Mutations in a minibinder against an arthropod TNF alpha-induced protein 8-like protein

Our target was an arthropod tumor necrosis factor alpha-induced protein 8-like protein, or possibly one domain of it: MASENFKAKEIGLRAQKKLLSRMSNKTTLKLFIDDASAAILDNAYKLFKKYTGNKKEAEKLIKSIIKTVIKVGVLHRNDRFSSAELEIASKLRFDFQKTVMTIASFYELEFSYDYQYLANLLNDLRASLLILVRNHLTEKSLDRINRVFDFCRRKEFCDQLFRKNSPYREIMNRLVSDLNKSWEDGSGSTEH

We started from this 89-residue minibinder: SQQEILEQIKEIIKAGNPIIVQDFKGHQKLIKAVKRLMEASERGEDIRDKNIEVLEILLDIFETNEDPKYAELVKELIAKVKKLLGILS

This is the structural model for those sequences.
């Protein structure tokens, strides 16, 4: 019930407006946190809150994700990435899809769960993201990225999500379903 | 037995996971088929046809991604299941 006051779409809209108000060359105002992304983030919030028992910690983690997504989106939409950085962005998108598929595997096929494999994927994803943004974002922003990945790769957290009879099953079911739907609507691997 | 084949399928999925998750469309097909197989197994139903369905998806994944070791193992299991179904009788 307390988690129902958290709205990732509203937070994303405010963060986007603040960032865009500081830019001298504005593009179209397409939302970086659309309805599909907001649904995923709202369920991720519920997951983090249930695991930590701490509303403020969960909010901070999700806000960090939202800010990162918006900042990367603004940089990309305004052509701020070099050719080398765009290649990293393409790899990052592919690795993210691979990570989502791995999470779906571990959720749907519990016998397949392998913590070390998931941790390695998350570490690779973090490394690629940091390389993509290190010349564009502040150290504070890089710290937010690291904090999110450090939380998500905690073995105890991952083990709780994927064990048989997980207390997080209802939330995980919605999260995995939303991720699969978003991927199908996005028409596969050609999107950036 | 059909249950022994199911356990071998699980082992192939675990060991071949790095290749499987890179084939995004094949992976989605695989998840759906394995869920139907596991549900049928839980209900005590005959799973021989579902074993073949999953193995054929795995074969396509491993052949598409040029992994002959797992592709050959999967072919051998397909032949075993077809023999159990009496398709070769």
């Amino acid at each position: 019930m307390a988690s129902e006051n958290f709205k990732a779409k509203e937070i994303g809209l405010r963060a986007q407006k603040k960032l865009l108000s500081r830019m001298s060359n504005k593009t179209t105002l397409k939302l970086f946190i659309d309805d599909a992304s907001a649904a995923i983030l709202d369920n991720a919030y519920k997951l983090f809150k249930k695991y930590t028992g701490n509303k403020k910690e969960a909010e901070k983690l999700i806000k960090s994700i939202i800010k990162t997504v918006i900042k990367v989106g603004v940089l990309h939409r305004n052509d701020r990435f070099s050719s080398a950085e765009l290649e990293i962005a393409s790899k990052l998108r592919f690795d993210f899809q691979k990570t989502v598929m791995t999470i779906a595997s571990f959720y749907e096929l519990e016998f397949s769960y392998d913590y070390q494999y998931l941790a390695n994927l998350l570490n690779d994803l973090r490394a690629s993201l940091l390389i993509l943004v290190r010349n564009h974002l502040t150290e504070k922003s890089l710290d937010r990225i690291n904090r999110v990945f450090d939380f998500c790769r905690r073995k105890e957290f991952c083990d709780q999500l994927f064990r048989k009879n997980s207390p997080y099953r209802e939330i995980m079911n919605r999260l995995v379903s939303d991720l699969n739907k978003s991927w199908e609507d996005g028409s596969g691997s050609t999107e950036h | 037995s059909q249950q022994e084949i199911l356990e071998q399928i699980k082992e192939i999925i675990k060991a071949g996971n790095p290749i499987i998750v890179q084939d995004f469309k094949g992976h989605q097909k695989l998840i759906k088929a394995v869920k139907r197989l596991m549900e049928a197994s839980e209900r005590g139903e005959d799973i021989r046809d579902k074993n073949i369905e999953v193995l054929e998806i795995l074969l396509d994944i491993f052949e598409t991604n040029e992994d002959p070791k797992y592709a050959e193992l999967v072919k051998e299991l397909i032949a075993k299941v077809k023999k159990l179904l009496g398709i070769l009788s």

The site was largely helical. It offered hydrophobic side chains such as Met101, Leu109, Phe111 and Tyr117, alongside polar Ser105 and acidic Glu108, and the binder faced it with its first two helices. Throughout, residues numbered 94 or higher are the target's, and lower numbers are the binder's. All the structures and binding effects came from computation, and none was measured. Each design was compared with the working design, the best one up to that point.

1. According to the prediction, phenylalanine 24 to glutamine made the binder no better or worse at holding the target. On the second helix, Phe24 had lain against the target's Phe94, Gln97, Lys98 and Met101. Glutamine kept only Met101, which suggested that the ring contributed less than its reach implied.

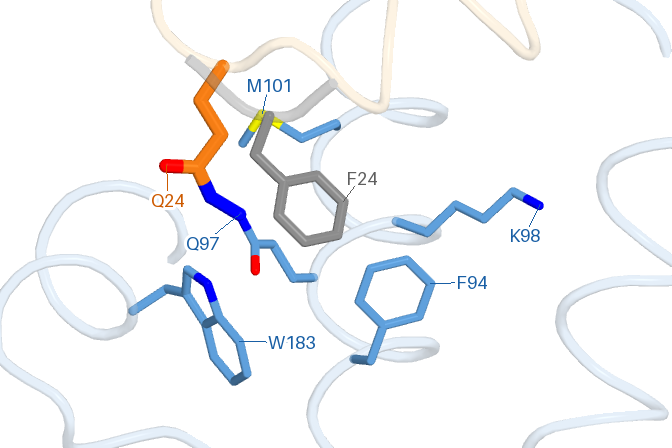
Phenylalanine 24 (gray) to glutamine (orange), with target residues including Phe94, Gln97, Lys98 and Met101 in blue. Here and below, any dashes link polar atoms that lie close in one sampled model; the description keeps to bonds found in a majority of the models.

2. All told, the glutamine 28 to leucine variant was predicted to bind about the same. Gln28, on the second helix, had rested on Met101. Leucine also reached Trp183, but the extra hydrophobic contact brought no evident benefit.

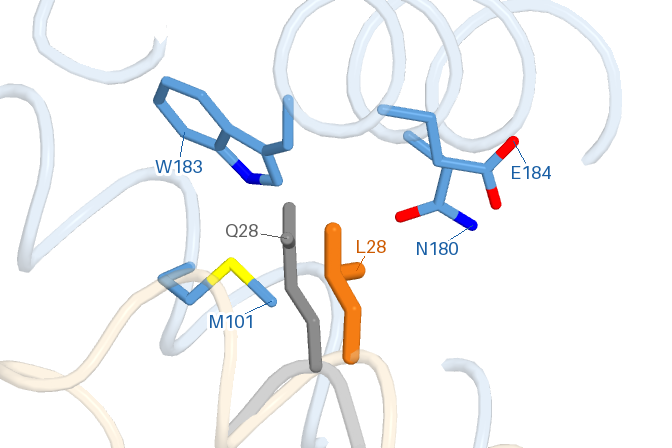
Glutamine 28 to leucine, with target Met101 and Trp183.

3. With proline 18 to glutamine and glutamine 28 to isoleucine, the modelled grip was about as tight as before. Position 18, on the first helix, met Tyr117 either way. Ile28 only grazed Met101 and Glu184, while the binder's Val21 picked up Thr102.

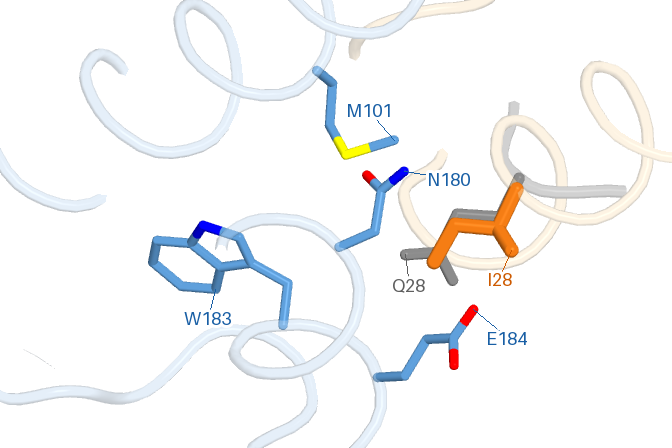
Glutamine 28 to isoleucine, with target Met101 and Glu184.

4. Here is what phenylalanine 24 to leucine did: it left predicted affinity essentially unchanged. Like glutamine, leucine retained only Met101, so this position appeared to accept smaller side chains, whether polar or hydrophobic.

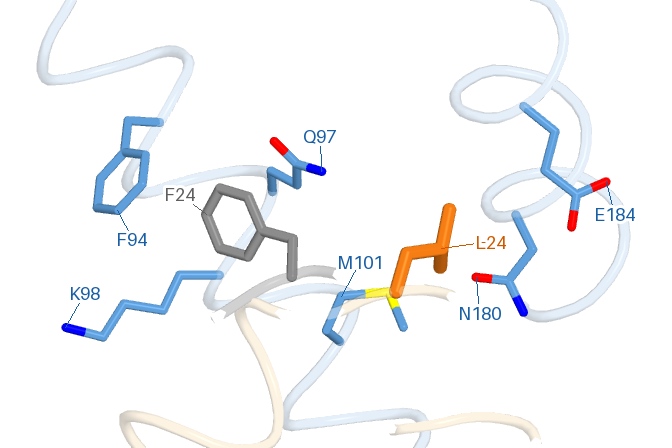
Phenylalanine 24 to leucine, with target Phe94, Gln97, Lys98 and Met101.

5. For histidine 27 to asparagine with isoleucine 31 to glutamate, predicted binding went down. On the second helix, His27 had hydrogen-bonded to Ser105 and the Met101 backbone, and Ile31 had sat against Ala104 and Glu108. The variant could not be placed reliably, so its contacts were unknown. Asparagine may have been too short, or glutamate repelled by Glu108, but the two effects could not be separated.

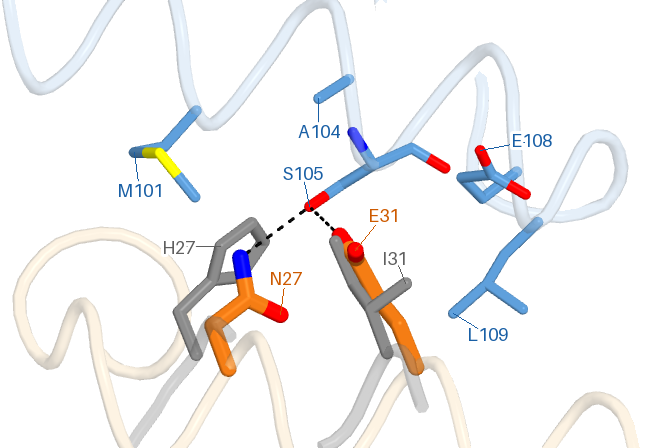
Histidine 27 to asparagine and isoleucine 31 to glutamate, with target Met101, Ala104, Ser105 and Glu108.

6. By the prediction, lysine 35 to arginine left the binder equally good at holding the target. Both positively charged side chains formed a salt bridge from the second helix to Glu108, which probably made them interchangeable.

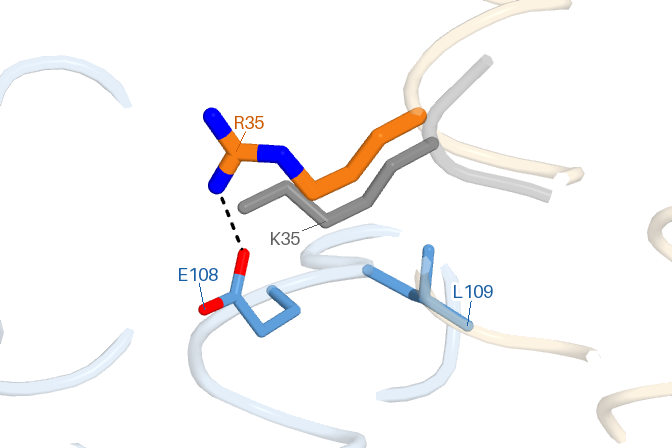
Lysine 35 to arginine, with target Glu108 and Leu109.

7. Overall, the glutamine 28 to phenylalanine variant bound no differently in the model. The ring kept Met101 and added Asn180, while His27 lost its hydrogen bond to Ser105, so a gain and a loss may have cancelled. The starting sequence remained the working design.

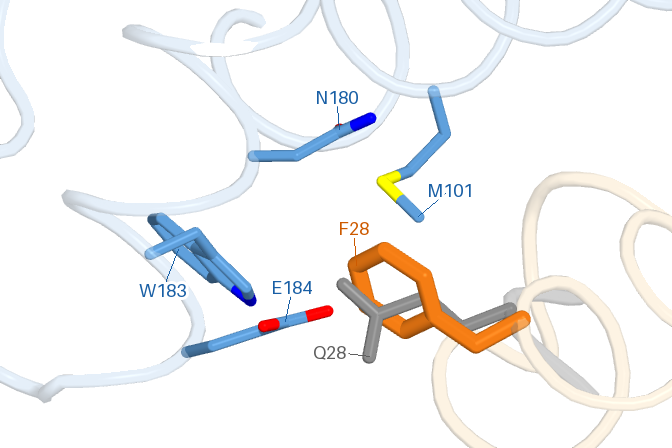
Glutamine 28 to phenylalanine, with target Met101 and Asn180.

8. Once we had valine 34 to alanine, the binder was predicted to grip more tightly. Val34, on the second helix, had touched Leu109 and Phe111, whereas alanine touched only Leu109. Elsewhere, Lys14 gained Ser112 and Phe24 lost Phe94. The smaller side chain may have let the helices settle more comfortably around Phe111. Ala34 was carried forward.

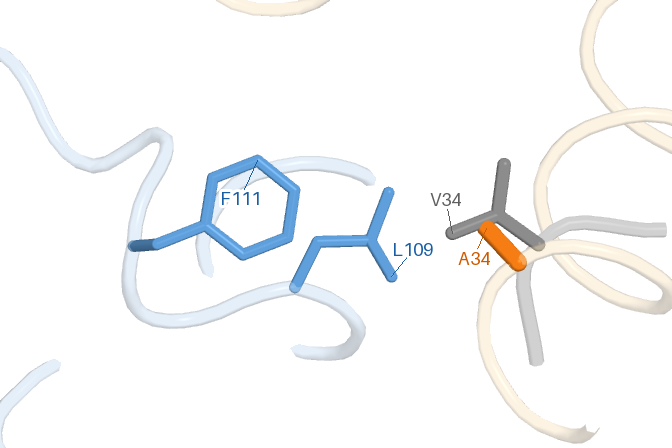
Valine 34 to alanine, with target Leu109 and Phe111.

9. Valine 21 to phenylalanine, together with phenylalanine 24 to tryptophan, lowered predicted affinity. On the first helix, position 21 traded Lys98 and Met101 for Thr102, Ser105, Phe106 and Tyr117. Trp24 kept the neighbors Phe24 had in the working design: Gln97, Met101 and Trp183. The added bulk may have strained the fit, even though the binder's Asn17 gained a hydrogen bond to the Ser112 backbone.

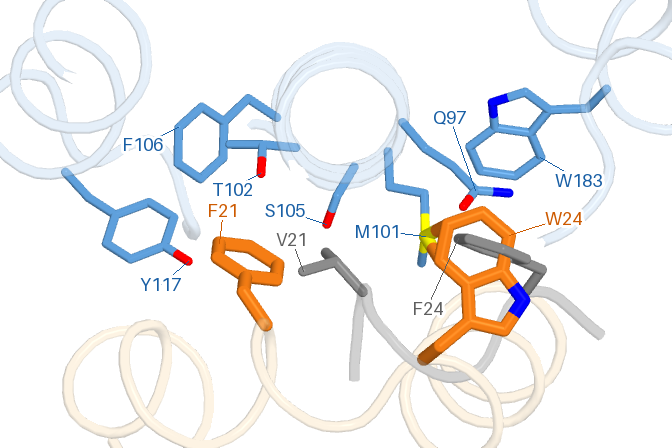
Valine 21 to phenylalanine and phenylalanine 24 to tryptophan, with target Met101, Phe106, Tyr117 and Trp183.

10. For valine 21 to asparagine with lysine 35 to methionine, computed binding fell. Asn21 made hydrogen bonds to Thr102 and Ser105, while Met35 stayed against Glu108 without the salt bridge. The cost could have come from the lost charge pair, from stripping water off a polar amide, or both.

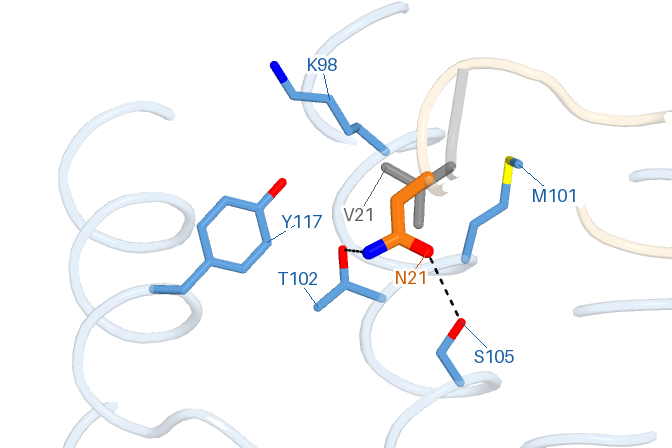
Valine 21 to asparagine, with target Met101, Thr102 and Ser105.

11. According to the prediction, glutamine 28 to tyrosine with lysine 35 to leucine made the binder worse at holding the target. Gln28 had by now only brushed Glu184, and tyrosine found no lasting partner. Leu35 merely skimmed Glu108 and Leu109. The missing salt bridge was again a plausible cause, although no design removed it alone.

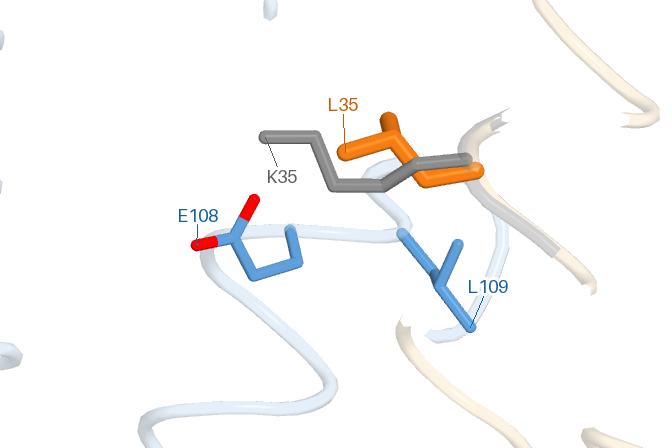
Lysine 35 to leucine, with target Glu108 and Leu109.

12. All told, the isoleucine 13 to methionine variant was predicted to bind more weakly. Both side chains reached from the first helix to Phe111, but neighboring Lys14 lost Ser112. The contacts explained little here; perhaps branched isoleucine supported the ring better than flexible methionine.

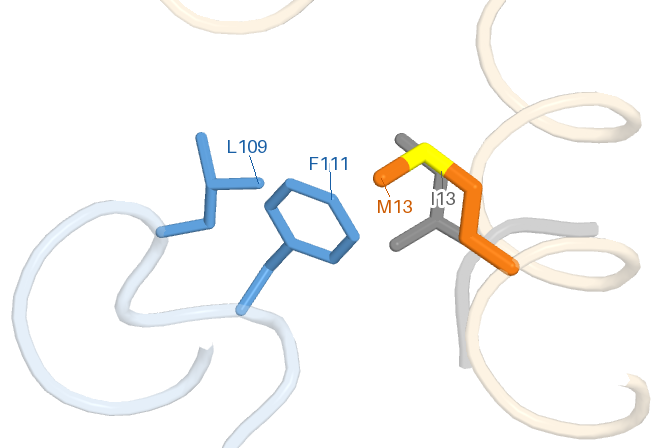
Isoleucine 13 to methionine, with target Leu109 and Phe111.

13. With lysine 14 to glycine and valine 21 to isoleucine, the modelled grip was far looser than the working design's. Lys14 had lain against Phe111 and Ser112, and glycine held neither. Ile21 kept Lys98 but exchanged Met101 for Thr102 and Tyr117. His27 also lost its hydrogen bond to the Met101 backbone, and Ile31 lost Leu109. Glycine may have destabilized the first helix, though either mutation could have shifted the interface.

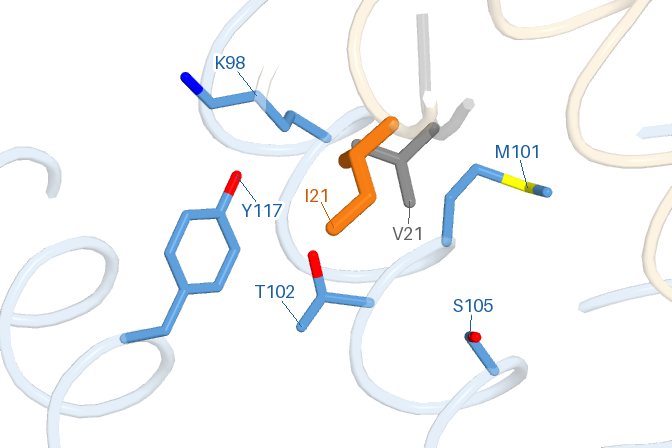
Valine 21 to isoleucine, with target Lys98, Met101, Thr102 and Tyr117.

14. Here is what glutamine 22 to threonine did: it raised predicted affinity. This first-helix position touched Phe94 before and after, so the contacts did not explain the gain. A shorter side chain may have had less freedom to lose on binding. Thr22 joined Ala34 in the working design.

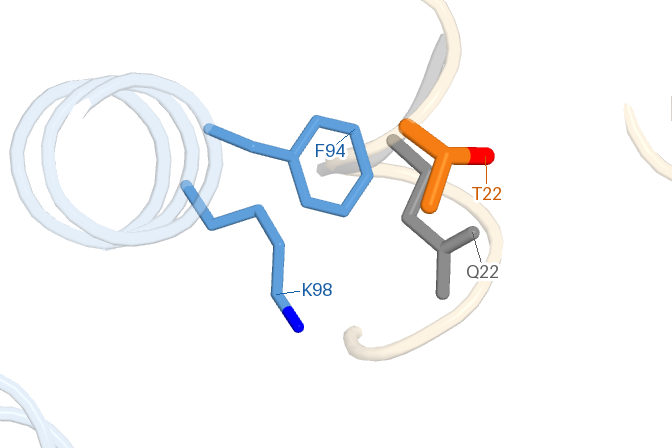
Glutamine 22 to threonine, with target Phe94 and Lys98.

15. For lysine 14 to leucine, predicted binding dropped sharply. Leucine kept Ser112 but lost Phe111, and the binder's Pro18 came away from Tyr117. This single mutation suggested that lysine's long chain, and perhaps its charge, suited the Phe111 ring in a way leucine could not match.

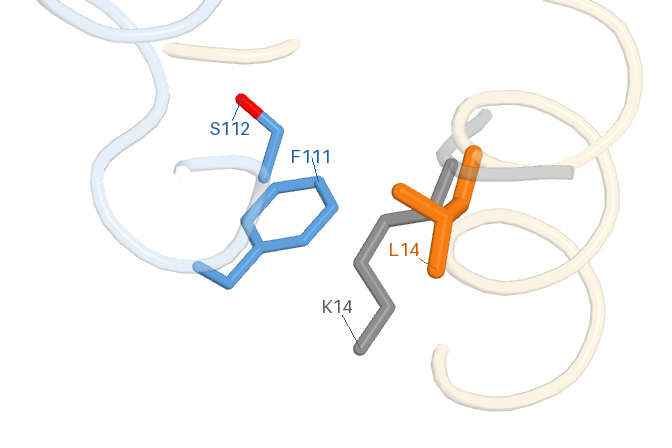
Lysine 14 to leucine, with target Phe111 and Ser112.

16. By the prediction, asparagine 17 to leucine with methionine 38 to isoleucine made the binder better at holding the target. On the first helix, Leu17 replaced a hydrogen bond to Tyr117 with hydrophobic packing against Phe106 and Tyr117. On the second, position 38 stayed on Phe111. Lys14 lost Ser112. Covering the aromatic rings with leucine was a plausible source of the gain, but neither mutation was tried alone, and both were kept.

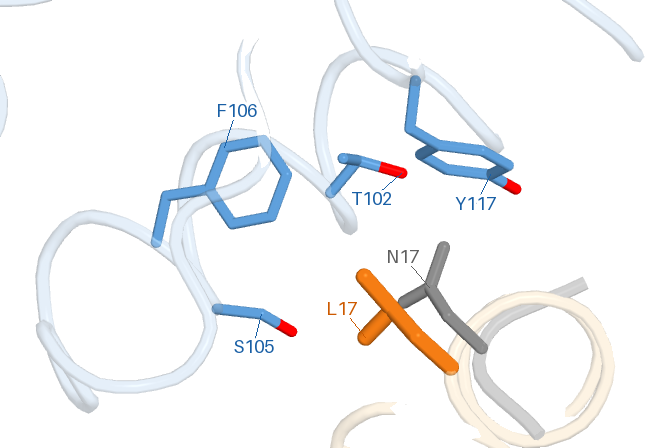
Asparagine 17 to leucine, with target Phe106 and Tyr117.

The best design overall carried Leu17, Thr22, Ala34 and Ile38. It had a confidently modelled interface and was predicted to bind far better than the start: SQQEILEQIKEIIKAGLPIIVTDFKGHQKLIKAAKRLIEASERGEDIRDKNIEVLEILLDIFETNEDPKYAELVKELIAKVKKLLGILS

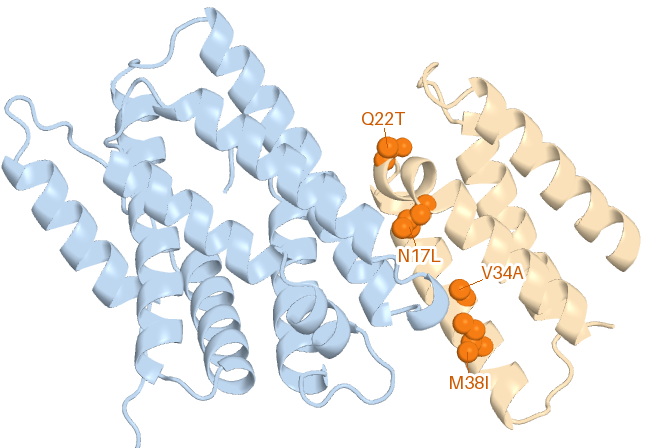
The final complex, with the target pale blue, the binder pale orange and the side chains that differ from the start as orange spheres.

So what did this target want? The predictions favored surrounding its Phe111 with the binder's Lys10, Ile13, Lys14 and Ile38, with a small alanine nearby at 34. They favored hydrophobic Leu17 against Phe106 and Tyr117, at least when paired with Ile38, along with compact Val21 and Thr22. On the second helix, the preferred designs kept hydrogen-bonding His27, hydrophobic Ile31 and a positive charge at 35 facing Glu108. Positions 24 and 28 tolerated several substitutions without benefit.

The clearest thing to avoid was replacing Lys14, and methionine at 13 was also disfavored. Paired mutations argued, less directly, against bulkier or polar residues at 21, an uncharged residue at 35, and asparagine at 27 combined with an acid at 31.